# Antibody Fv designs against an Arthrobacter DUF1918 domain-containing protein

Target, the DUF1918 domain-containing protein (possibly one domain of it): MPSASTSPCRTNAPARRVRHISSIHRGDYVEARSGDHVYYRGEVRDTAPGLATLWLNDEESGMHTAVSTEDFTIWRTQR

Starting Fv: VH: EVTLKESGPALVKPTQTLTLTCTFSGFPLSTDKALFGWIRQPPGKALEWLANILLNNRKQYNPSLKNRLTISKDTSKNQVVLTMTNMDPVDTATYYCARIEDYGFSVWGQGTMVTVSS VL: DIQMTQSPSSLSASVGDRVTITCLASEDLDGYLAWYQQKPGKAPKLLIYAADYLESGVPSRFSGSGSGTDYTLTISSLQPEDFATYYCQQYVSDFFTFGGGTKVEIK

Backbone model:
């Protein structure tokens, strides 16, 4: 598991839970959370609702990352 | 650079089980984060999707073939394996593996031709 | 099951022609539509994803458009290397469906 940001002071922009990943667009900023912890944060490259997957450019690692929307809750935020 | 290569028998008899292996390399990430699919194409005909293997080993199958297909991943060997039971001459096709990245099949193997005949 | 109907099934065109290929889906795809090019004896190659985004390295003469159930691939000025078969493919659902293909031949 990659290390997630757990600091409440880091990137505390308002975030809203997204229930349908088809509403997420390329360029949106999102967080992938498990419980209270943010595991991935970054700009969405694309989504595949049928695969329960989205791809983002992870801000912390700088890497293109596939994220399971069944394993994480997805939260839309602002930069 | 990401590469994929299919391997398996060129000739299979009716009723036998086909096992195909897709070997991949050049991934910048662990194969546990990679998604893959299998597609076939009978000679002169359209592409037909067979199966996907997703994150966390989740699997999807073509509904018309699901009782005949099994897809699995062996990360220690960098392989994805497709098994198709009860082969029939109508299953004669070129079989492709492909990596799913972002949206669809972004990188394809060169394909392997499988002929089903007595 | 989502049915994908491509038209035409084949066409003849000259270098320089504008070519339009259509893909009709039996259900709303919400833009989750890809286009592939396949040359004889070769694996398919991804051209367009998300209905209208060009894959890296694809020439700008290729474009995609459409929404809902109706999608179009356009080649603005056909080149000799563009003679191939083109496939659409939906990825909105938990099963994938390819169209029947459109063969583009030299006139």
């Amino acid at each position: 598991m990659p290390s997630a940001s757990t600091s409440p002071c880091r990137t505390n922009a308002p975030a809203r839970r997204v229930r349908h990943i088809s509403s997420i667009h390329r360029g949106d900023y999102v967080e992938a959370r498990s419980g209270d912890h943010v595991y991935y944060r970054g700009e969405v490259r694309d989504t595949a609702p049928g695969l329960a997957t989205l791809w983002l450019n992870d801000e912390e690692s700088g890497m293109h990352t596939a994220v399971s929307t069944e394993d994480f809750t997805i939260w839309r935020t602002q930069r | 650079e990401v590469t994929l290569k299919e391997s398996g028998p060129a000739l299979v008899k009716p009723t036998q089980t086909l096992t195909l292996t897709c070997t991949f390399s050049g991934f910048p990430l662990s194969t546990d984060k990679a998604l893959f699919g299998w597609i076939r194409q009978p000679p002169g005909k359209a592409l037909e999707w067979l199966a996907n293997i997703l994150l966390n080993n989740r699997k999807q199958y073509n509904p018309s073939l699901k009782n005949r297909l099994t897809i699995s991943k062996d990360t220690s060997k960098n392989q994805v394996v497709l098994t198709m039971t009860n082969m029939d001459p109508v299953d004669t096709a070129t079989y492709y593996c492909a990596r799913i990245e972002d949206y669809g099949f972004s990188v394809w193997g060169q394909g392997t031709m499988v002929t089903v005949s007595s | 099951d989502i049915q994908m109907t491509q038209s035409p099934s084949s066409l003849s065109a000259s270098v320089g022609d504008r070519v339009t290929i259509t893909c009709l889906a039996s259900e709303d795809l919400d833009g989750y539509l890809a286009w592939y090019q396949q040359k004889p004896g070769k694996a398919p190659k991804l051209l367009i994803y998300a209905a209208d985004y060009l894959e890296s390295g694809v020439p700008s003469r290729f474009s995609g458009s459409g929404s809902g159930t109706d999608y179009t691939l356009t080649i603005s000025s056909l080149q000799p290397e563009d003679f191939a078969t083109y496939y659409c493919q939906q990825y909105v659902s938990d099963f994938f469906t390819f169209g029947g293909g459109t063969k583009v031949e030299i006139k």

Binder residues are marked HC (heavy chain) or LC (light chain), and unmarked residues belong to the target. Numbering is sequential along each chain, with no antibody scheme. The structures and outcomes here are all predictions, with no measured affinities behind them.

The site spans strand residues D46 to A48, T53, W55 and H64 to S68, a helical turn from P49 to L51, and an acidic loop carrying E70 and D71. At the start, CDR-H2 lies along A66 to S68 and reaches that loop, CDR-H3 sits by R45, D46, W55 and H64, and the LC meets the turn and R26. Each design is compared with the parent sequence, the best one up to that point.

## 1. LC 32 and 91

The LC takes Y to F at position 32 and Y to T at position 91, and the design scores below the parent sequence. LC Y32 hydrogen-bonds to T47 and rests on P49, while LC Y91 grazes D46 to A48 and G50. The variant cannot be placed reliably, so its contacts are unknown. Losing either the first tyrosine's hydroxyl or the second's ring could be responsible.

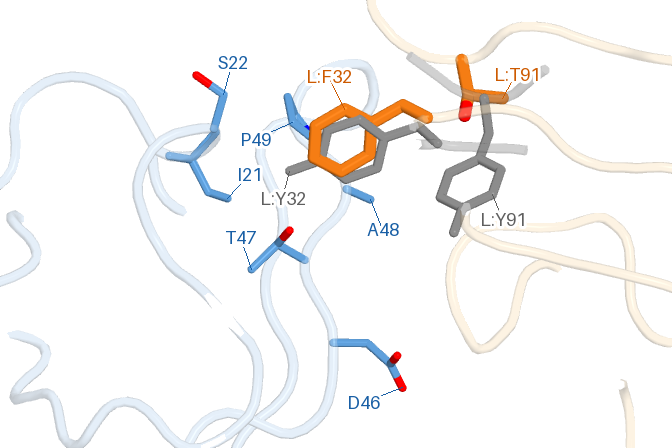
LC Y to F at position 32 and Y to T at position 91 near D46 to P49, with old side chains gray, new ones orange and target residues blue. Throughout, dashed lines are the polar contacts of just the one model drawn; the text counts only contacts that most of the models share.

## 2. LC 93 and 96

With S to L at LC position 93 and F to L at LC position 96, the design scores about level with the parent sequence, which stays. LC S93 loses its faint touch on G50 and LC F96 its packing against L51, as neither leucine holds a steady contact. The ring's contact with L51 seems dispensable in this pairing.

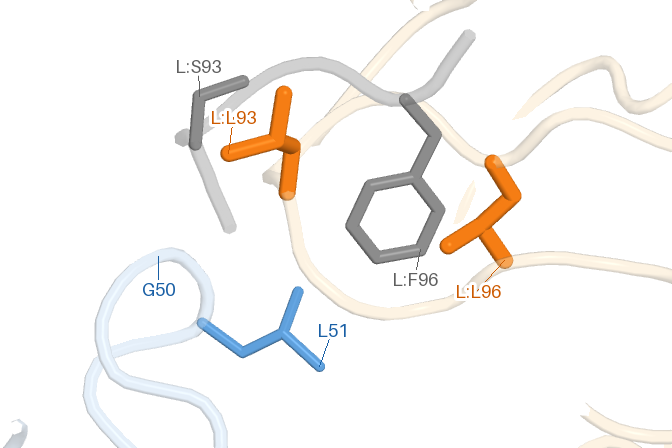
LC S to L at position 93 and F to L at position 96, beside G50 and L51.

## 3. LC 94

D to E at LC position 94 scores much the same as the parent sequence and is not kept. Both acids only brush G50, so the extra methylene appears to find nothing new to touch.

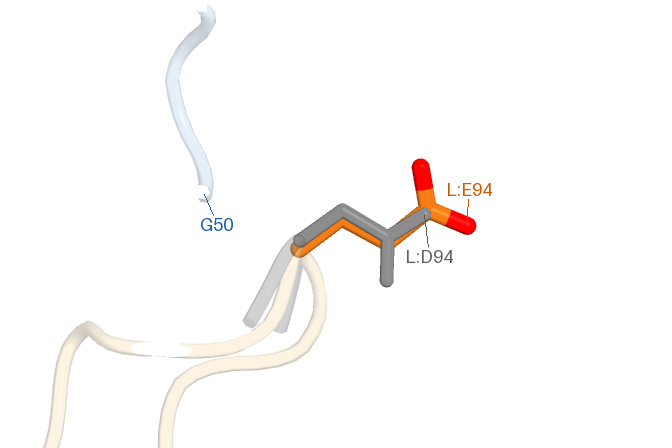
LC D to E at position 94, next to G50.

## 4. HC 33 and 101

This design pairs K to Y at HC position 33 with E to H at HC position 101 and scores on a par with the parent sequence. In CDR-H1, HC K33 skims Y40, T65 and A66, and the tyrosine skims only A66. In CDR-H3, HC H101 keeps the glutamate's light touch on W55 and adds one on H64. These contacts are all marginal, and neither edit is retained.

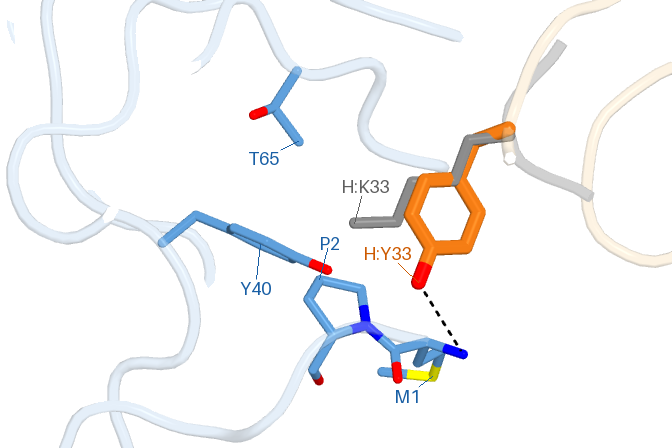
HC K to Y at position 33, with M1, P2, Y40 and T65.

## 5. HC 56 and 60

Two CDR-H2 edits, N to E at position 56 and Q to Y at position 60, leave the design roughly even with the parent sequence, which stands. HC E56 lies against D71 without the asparagine's hydrogen bond, and HC Y60 gives up the glutamine's bond to the G50 backbone. Elsewhere, HC R58 loses its salt bridge to E70 and HC D102 nears the like-charged D46. LC Y91 gains packing on A48 and a backbone hydrogen bond with G50, which may offset the losses.

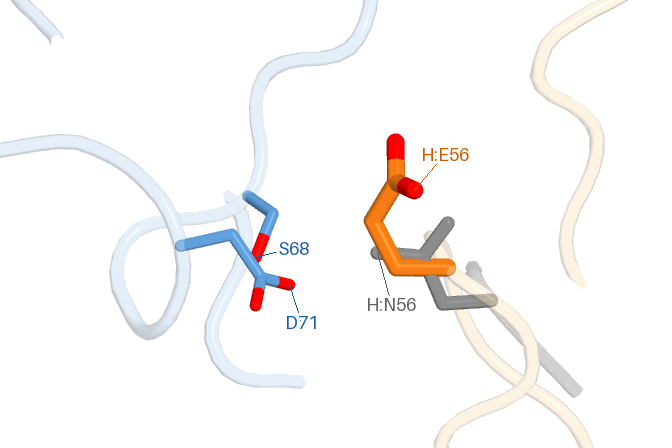
HC N to E at position 56, near S68 and D71.

## 6. HC 28, 100 and 102

The HC edits are P to S at position 28, I to A at position 100 and D to E at position 102. Together they score below the parent sequence. HC P28 has no lasting target contact, HC I100 leans on W55, and HC D102 forms a salt bridge with R45 and a hydrogen bond with H64. No dependable pose emerges for the variant. Alanine may remove useful nonpolar bulk, but this design cannot separate the three edits.

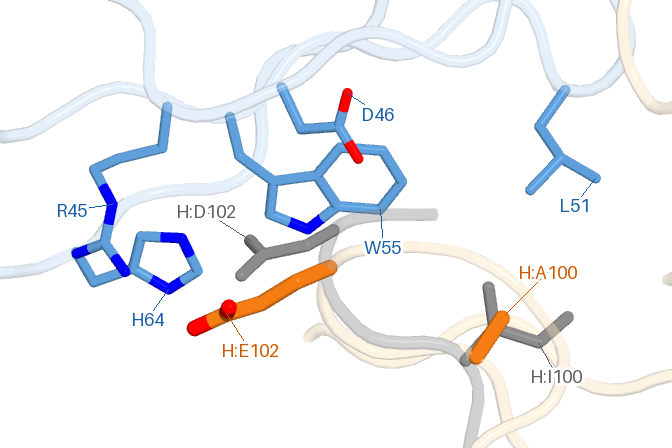
HC I to A at position 100 and D to E at position 102, among R45, D46, L51, W55 and H64.

## 7. HC 102

On its own, D to E at HC position 102 scores above the parent sequence and is carried forward. The glutamate keeps the R45 salt bridge and the H64 hydrogen bond, and also packs against D46 and W55. Its extra methylene probably lets it lie across that surface while the carboxylate still reaches its partners. The drop in design 6 therefore likely comes from the other edits or from the combination.

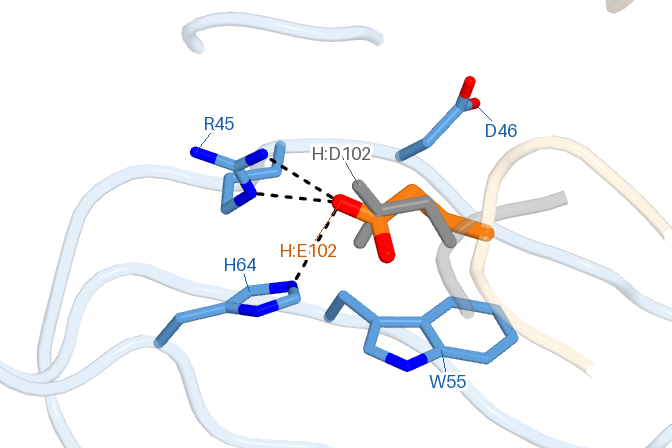
HC D to E at position 102, with R45, D46, W55 and H64.

## 8. HC 55 and 102, LC 96

Combining L to T at HC position 55, E to L at HC position 102 and F to W at LC position 96 gives a design that scores far below the parent sequence. Beforehand, HC L55 covers A66, V67 and S68, HC E102 bonds to R45 and H64, and LC F96 meets L51. Afterwards, the Fv has no trustworthy placement. Threonine offers less nonpolar surface, leucine cannot make the glutamate's polar bonds, and tryptophan may crowd L51, so any of them could contribute.

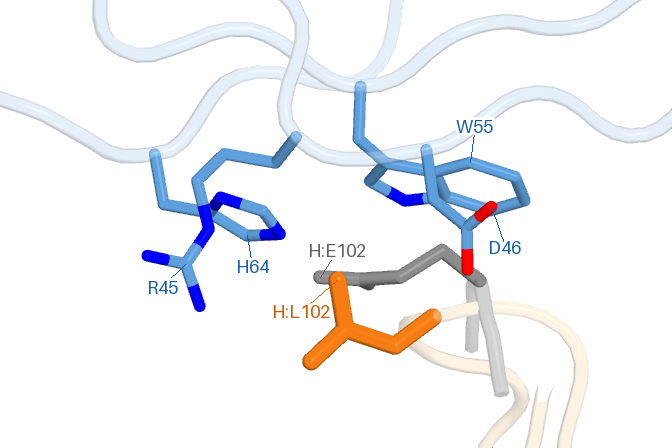
HC E to L at position 102, beside R45, D46, W55 and H64.

## 9. HC 100 and LC 96

I to E at HC position 100, together with F to I at LC position 96, scores far below the parent sequence. In the parent, HC I100 grazes L51 and LC F96 presses against it; the variant's pose is uncertain. Since design 2 tolerates leucine at LC 96, a charge placed in nonpolar surroundings is the likelier cause, although isoleucine's different branching could also matter.

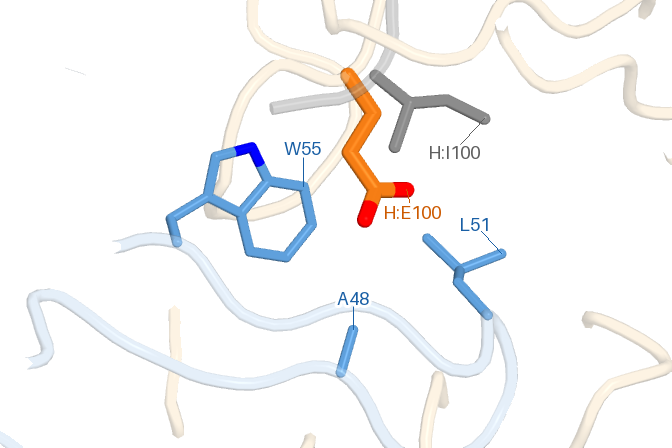
HC I to E at position 100, overlaid on the parent's pose near A48, L51 and W55.

## 10. HC 56 and 102

Here the HC takes N to R at position 56 and E to D at position 102, and scores below the parent sequence. HC R56 trades a hydrogen bond to D71 for packing and a salt bridge, but HC R58 loses its own bridge to that residue. HC D102 keeps only the H64 bond, dropping R45, D46 and W55. The shorter acid is a plausible cause given design 7, and the new arginine may merely displace its neighbor.

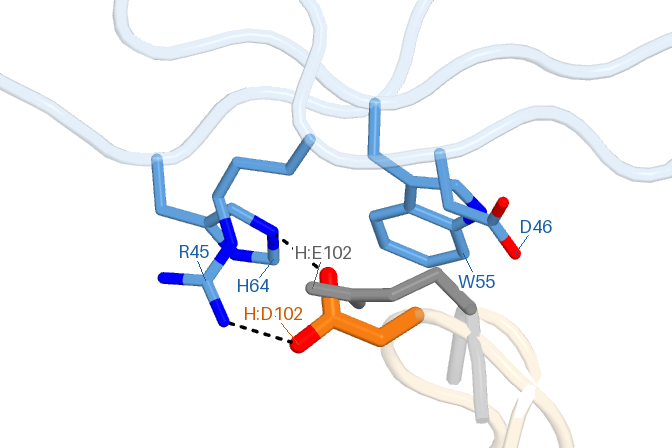
HC E to D at position 102, near R45, D46, W55 and H64.

## 11. LC 32

The single edit Y to H at LC position 32 scores below the parent sequence. Like tyrosine, histidine rests on P49 and hydrogen-bonds to T47, in its case through the backbone. Such similar contacts do not explain the drop. With design 1, it suggests that a large ring and a hydroxyl together suit this spot.

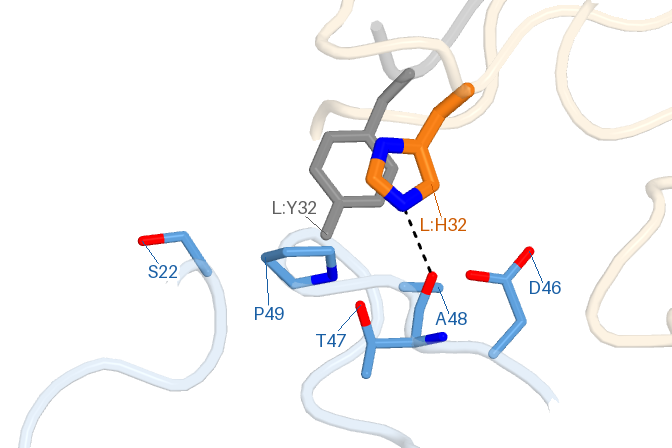
LC Y to H at position 32, with S22 and D46 to P49.

## 12. HC 33 and 101

With K to Q at HC position 33 and E to S at HC position 101, the design scores above the parent sequence and replaces it. HC K33 hydrogen-bonds to Y40 in the parent, whereas HC Q33 packs against A66 and bonds to its backbone. A neutral amide is a natural partner for exposed strand backbone. HC S101, like the glutamate, only skims W55. The contacts point toward the glutamine, but neither edit is tested alone.

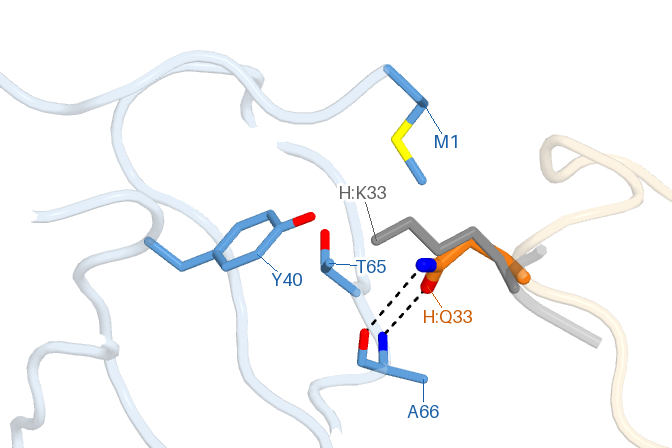
HC K to Q at position 33, near Y40, T65 and A66.

## 13. HC 102, LC 92 and 94

The edits are E to D at HC position 102, V to D at LC position 92 and D to T at LC position 94. The design scores below the parent sequence, though unchanged contacts leave the reason unclear. Either acid at HC 102 packs on D46 and W55 and bonds to H64, LC 92 keeps its backbone bond with G50, and LC 94 still brushes G50. The result is consistent with a preference for glutamate at HC 102.

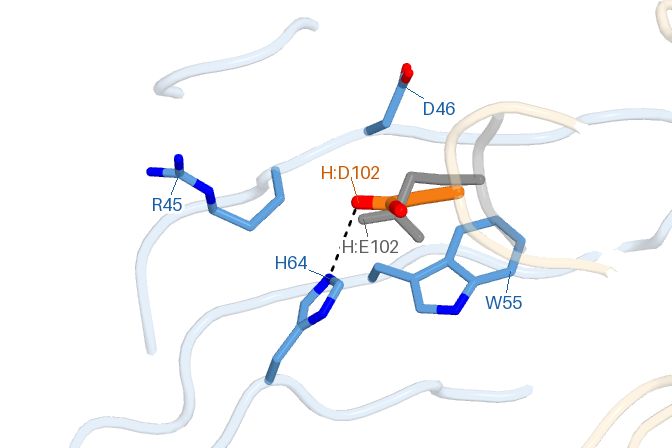
HC E to D at position 102, shown with R45, D46, W55 and H64.

## 14. HC 35 and 60, LC 95

L to I at HC position 35, Q to R at HC position 60 and F to V at LC position 95 together score above the parent sequence, and all are kept. HC L35 only grazes T53 and W55, while the isoleucine packs against L51 and T53. HC R60 exchanges the glutamine's G50 backbone bond for a salt bridge with E70. LC 95 has no steady target contact in either form.

Elsewhere, HC I100 settles onto L51, LC Y32 packs on T47, and HC E102 comes close to the like charge of D46. Closer nonpolar packing and another positive charge at the acidic loop may both help, but their shares are unknown.

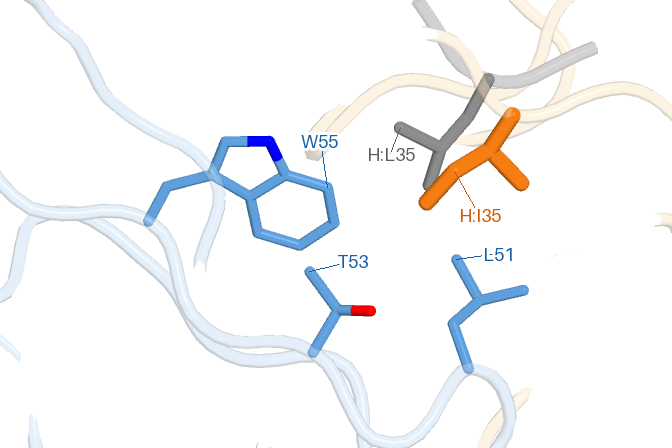
HC L to I at position 35, beside L51, T53 and W55.

## 15. LC 94

After D to S at LC position 94, the design scores about the same as the parent sequence, so aspartate stays. LC D94 now packs against G50, which the smaller serine hardly reaches. As in design 3, this side chain seems to matter little.

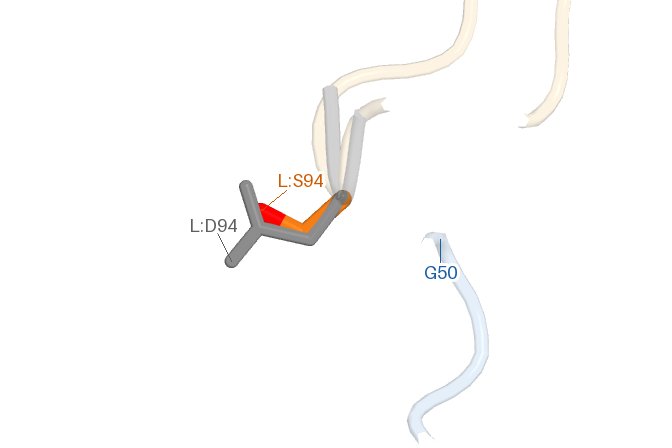
LC D to S at position 94, next to G50.

## 16. HC 58 and 102, LC 93

This design carries R to Y at HC position 58, E to H at HC position 102 and S to L at LC position 93, and scores below the parent sequence. HC Y58 lies against E70 and D71 and hydrogen-bonds to D71, but lacks the arginine's salt bridges to both. HC H102 loses the H64 bond and only skims D46 and W55, while LC 93 still brushes G50. HC L55 gains packing on T53, and HC N56 loses it on D71. The two lost charges are the likeliest causes, though neither is isolated.

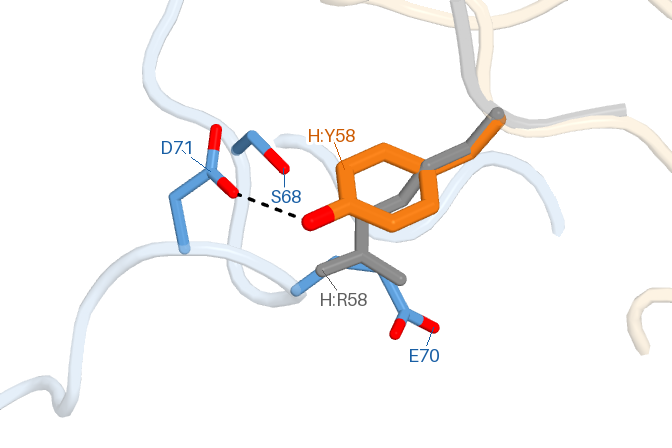
HC R to Y at position 58, near S68, E70 and D71.

## 17. HC 56

N to G at HC position 56 scores about level with the parent sequence and is not adopted. Glycine gives up the asparagine's hydrogen bond and packing with D71, leaving a faint touch. HC R58 gains a hydrogen bond to the E70 backbone, which may compensate.

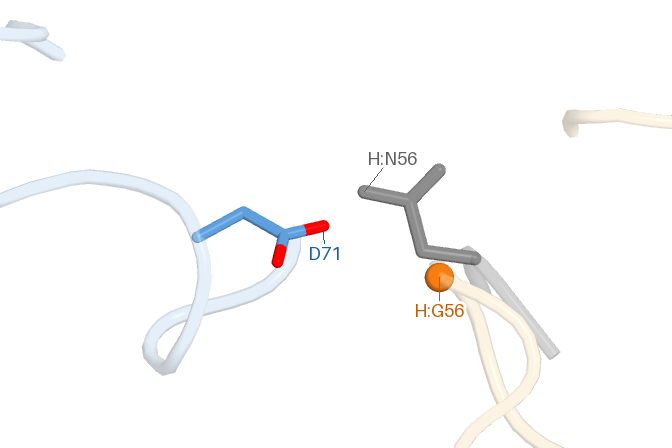
HC N to G at position 56, beside D71.

## 18. LC 93

With S to T at LC position 93, the design roughly ties the parent sequence, which is retained. Both small hydroxyl side chains just graze G50. LC D94 loses its packing on G50 at no evident cost, in line with design 15.

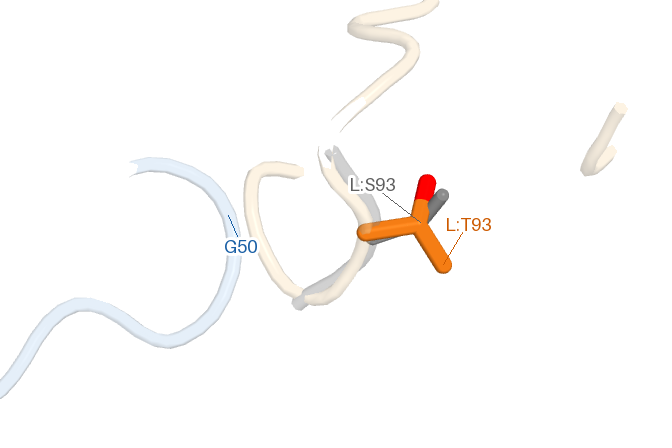
LC S to T at position 93, next to G50.

## The resulting Fv and what the target wants

Design 14 is the best overall. It scores far above the starting Fv and has a confidently predicted interface. It differs from the start by HC Q33, HC I35, HC R60, HC S101, HC E102 and LC V95.

Final Fv: VH: EVTLKESGPALVKPTQTLTLTCTFSGFPLSTDQAIFGWIRQPPGKALEWLANILLNNRKRYNPSLKNRLTISKDTSKNQVVLTMTNMDPVDTATYYCARISEYGFSVWGQGTMVTVSS VL: DIQMTQSPSSLSASVGDRVTITCLASEDLDGYLAWYQQKPGKAPKLLIYAADYLESGVPSRFSGSGSGTDYTLTISSLQPEDFATYYCQQYVSDVFTFGGGTKVEIK

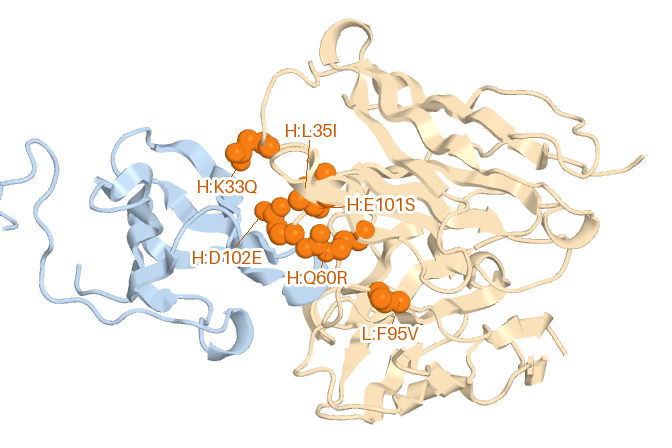
The final complex, with the target pale blue, the binder pale orange and the side chains that differ from the start as orange spheres.

The predictions favor a nonpolar center with polar contacts around it. HC I35, HC L54, HC I100 and LC F96 gather on L51, and HC L55 covers A66 to S68. The best-isolated preferences are glutamate over aspartate at HC 102, lying across D46 and W55 and bonding to H64, and tyrosine over histidine at LC 32, against T47 and P49. Combined edits support arginines at HC 58 and 60 facing the acidic loop, and glutamine at HC 33 for the A66 backbone.

LC Y91 and LC V92 hold G50 through backbone hydrogen bonds, while HC 56, LC 93 and LC 94 each accept some substitutions with little change. The predictions argue against shortening or neutralizing HC E102, replacing LC Y32 or removing the charge of HC R58. They also disfavor small or polar residues at HC 55 and HC 100, although that evidence comes entirely from designs with several edits.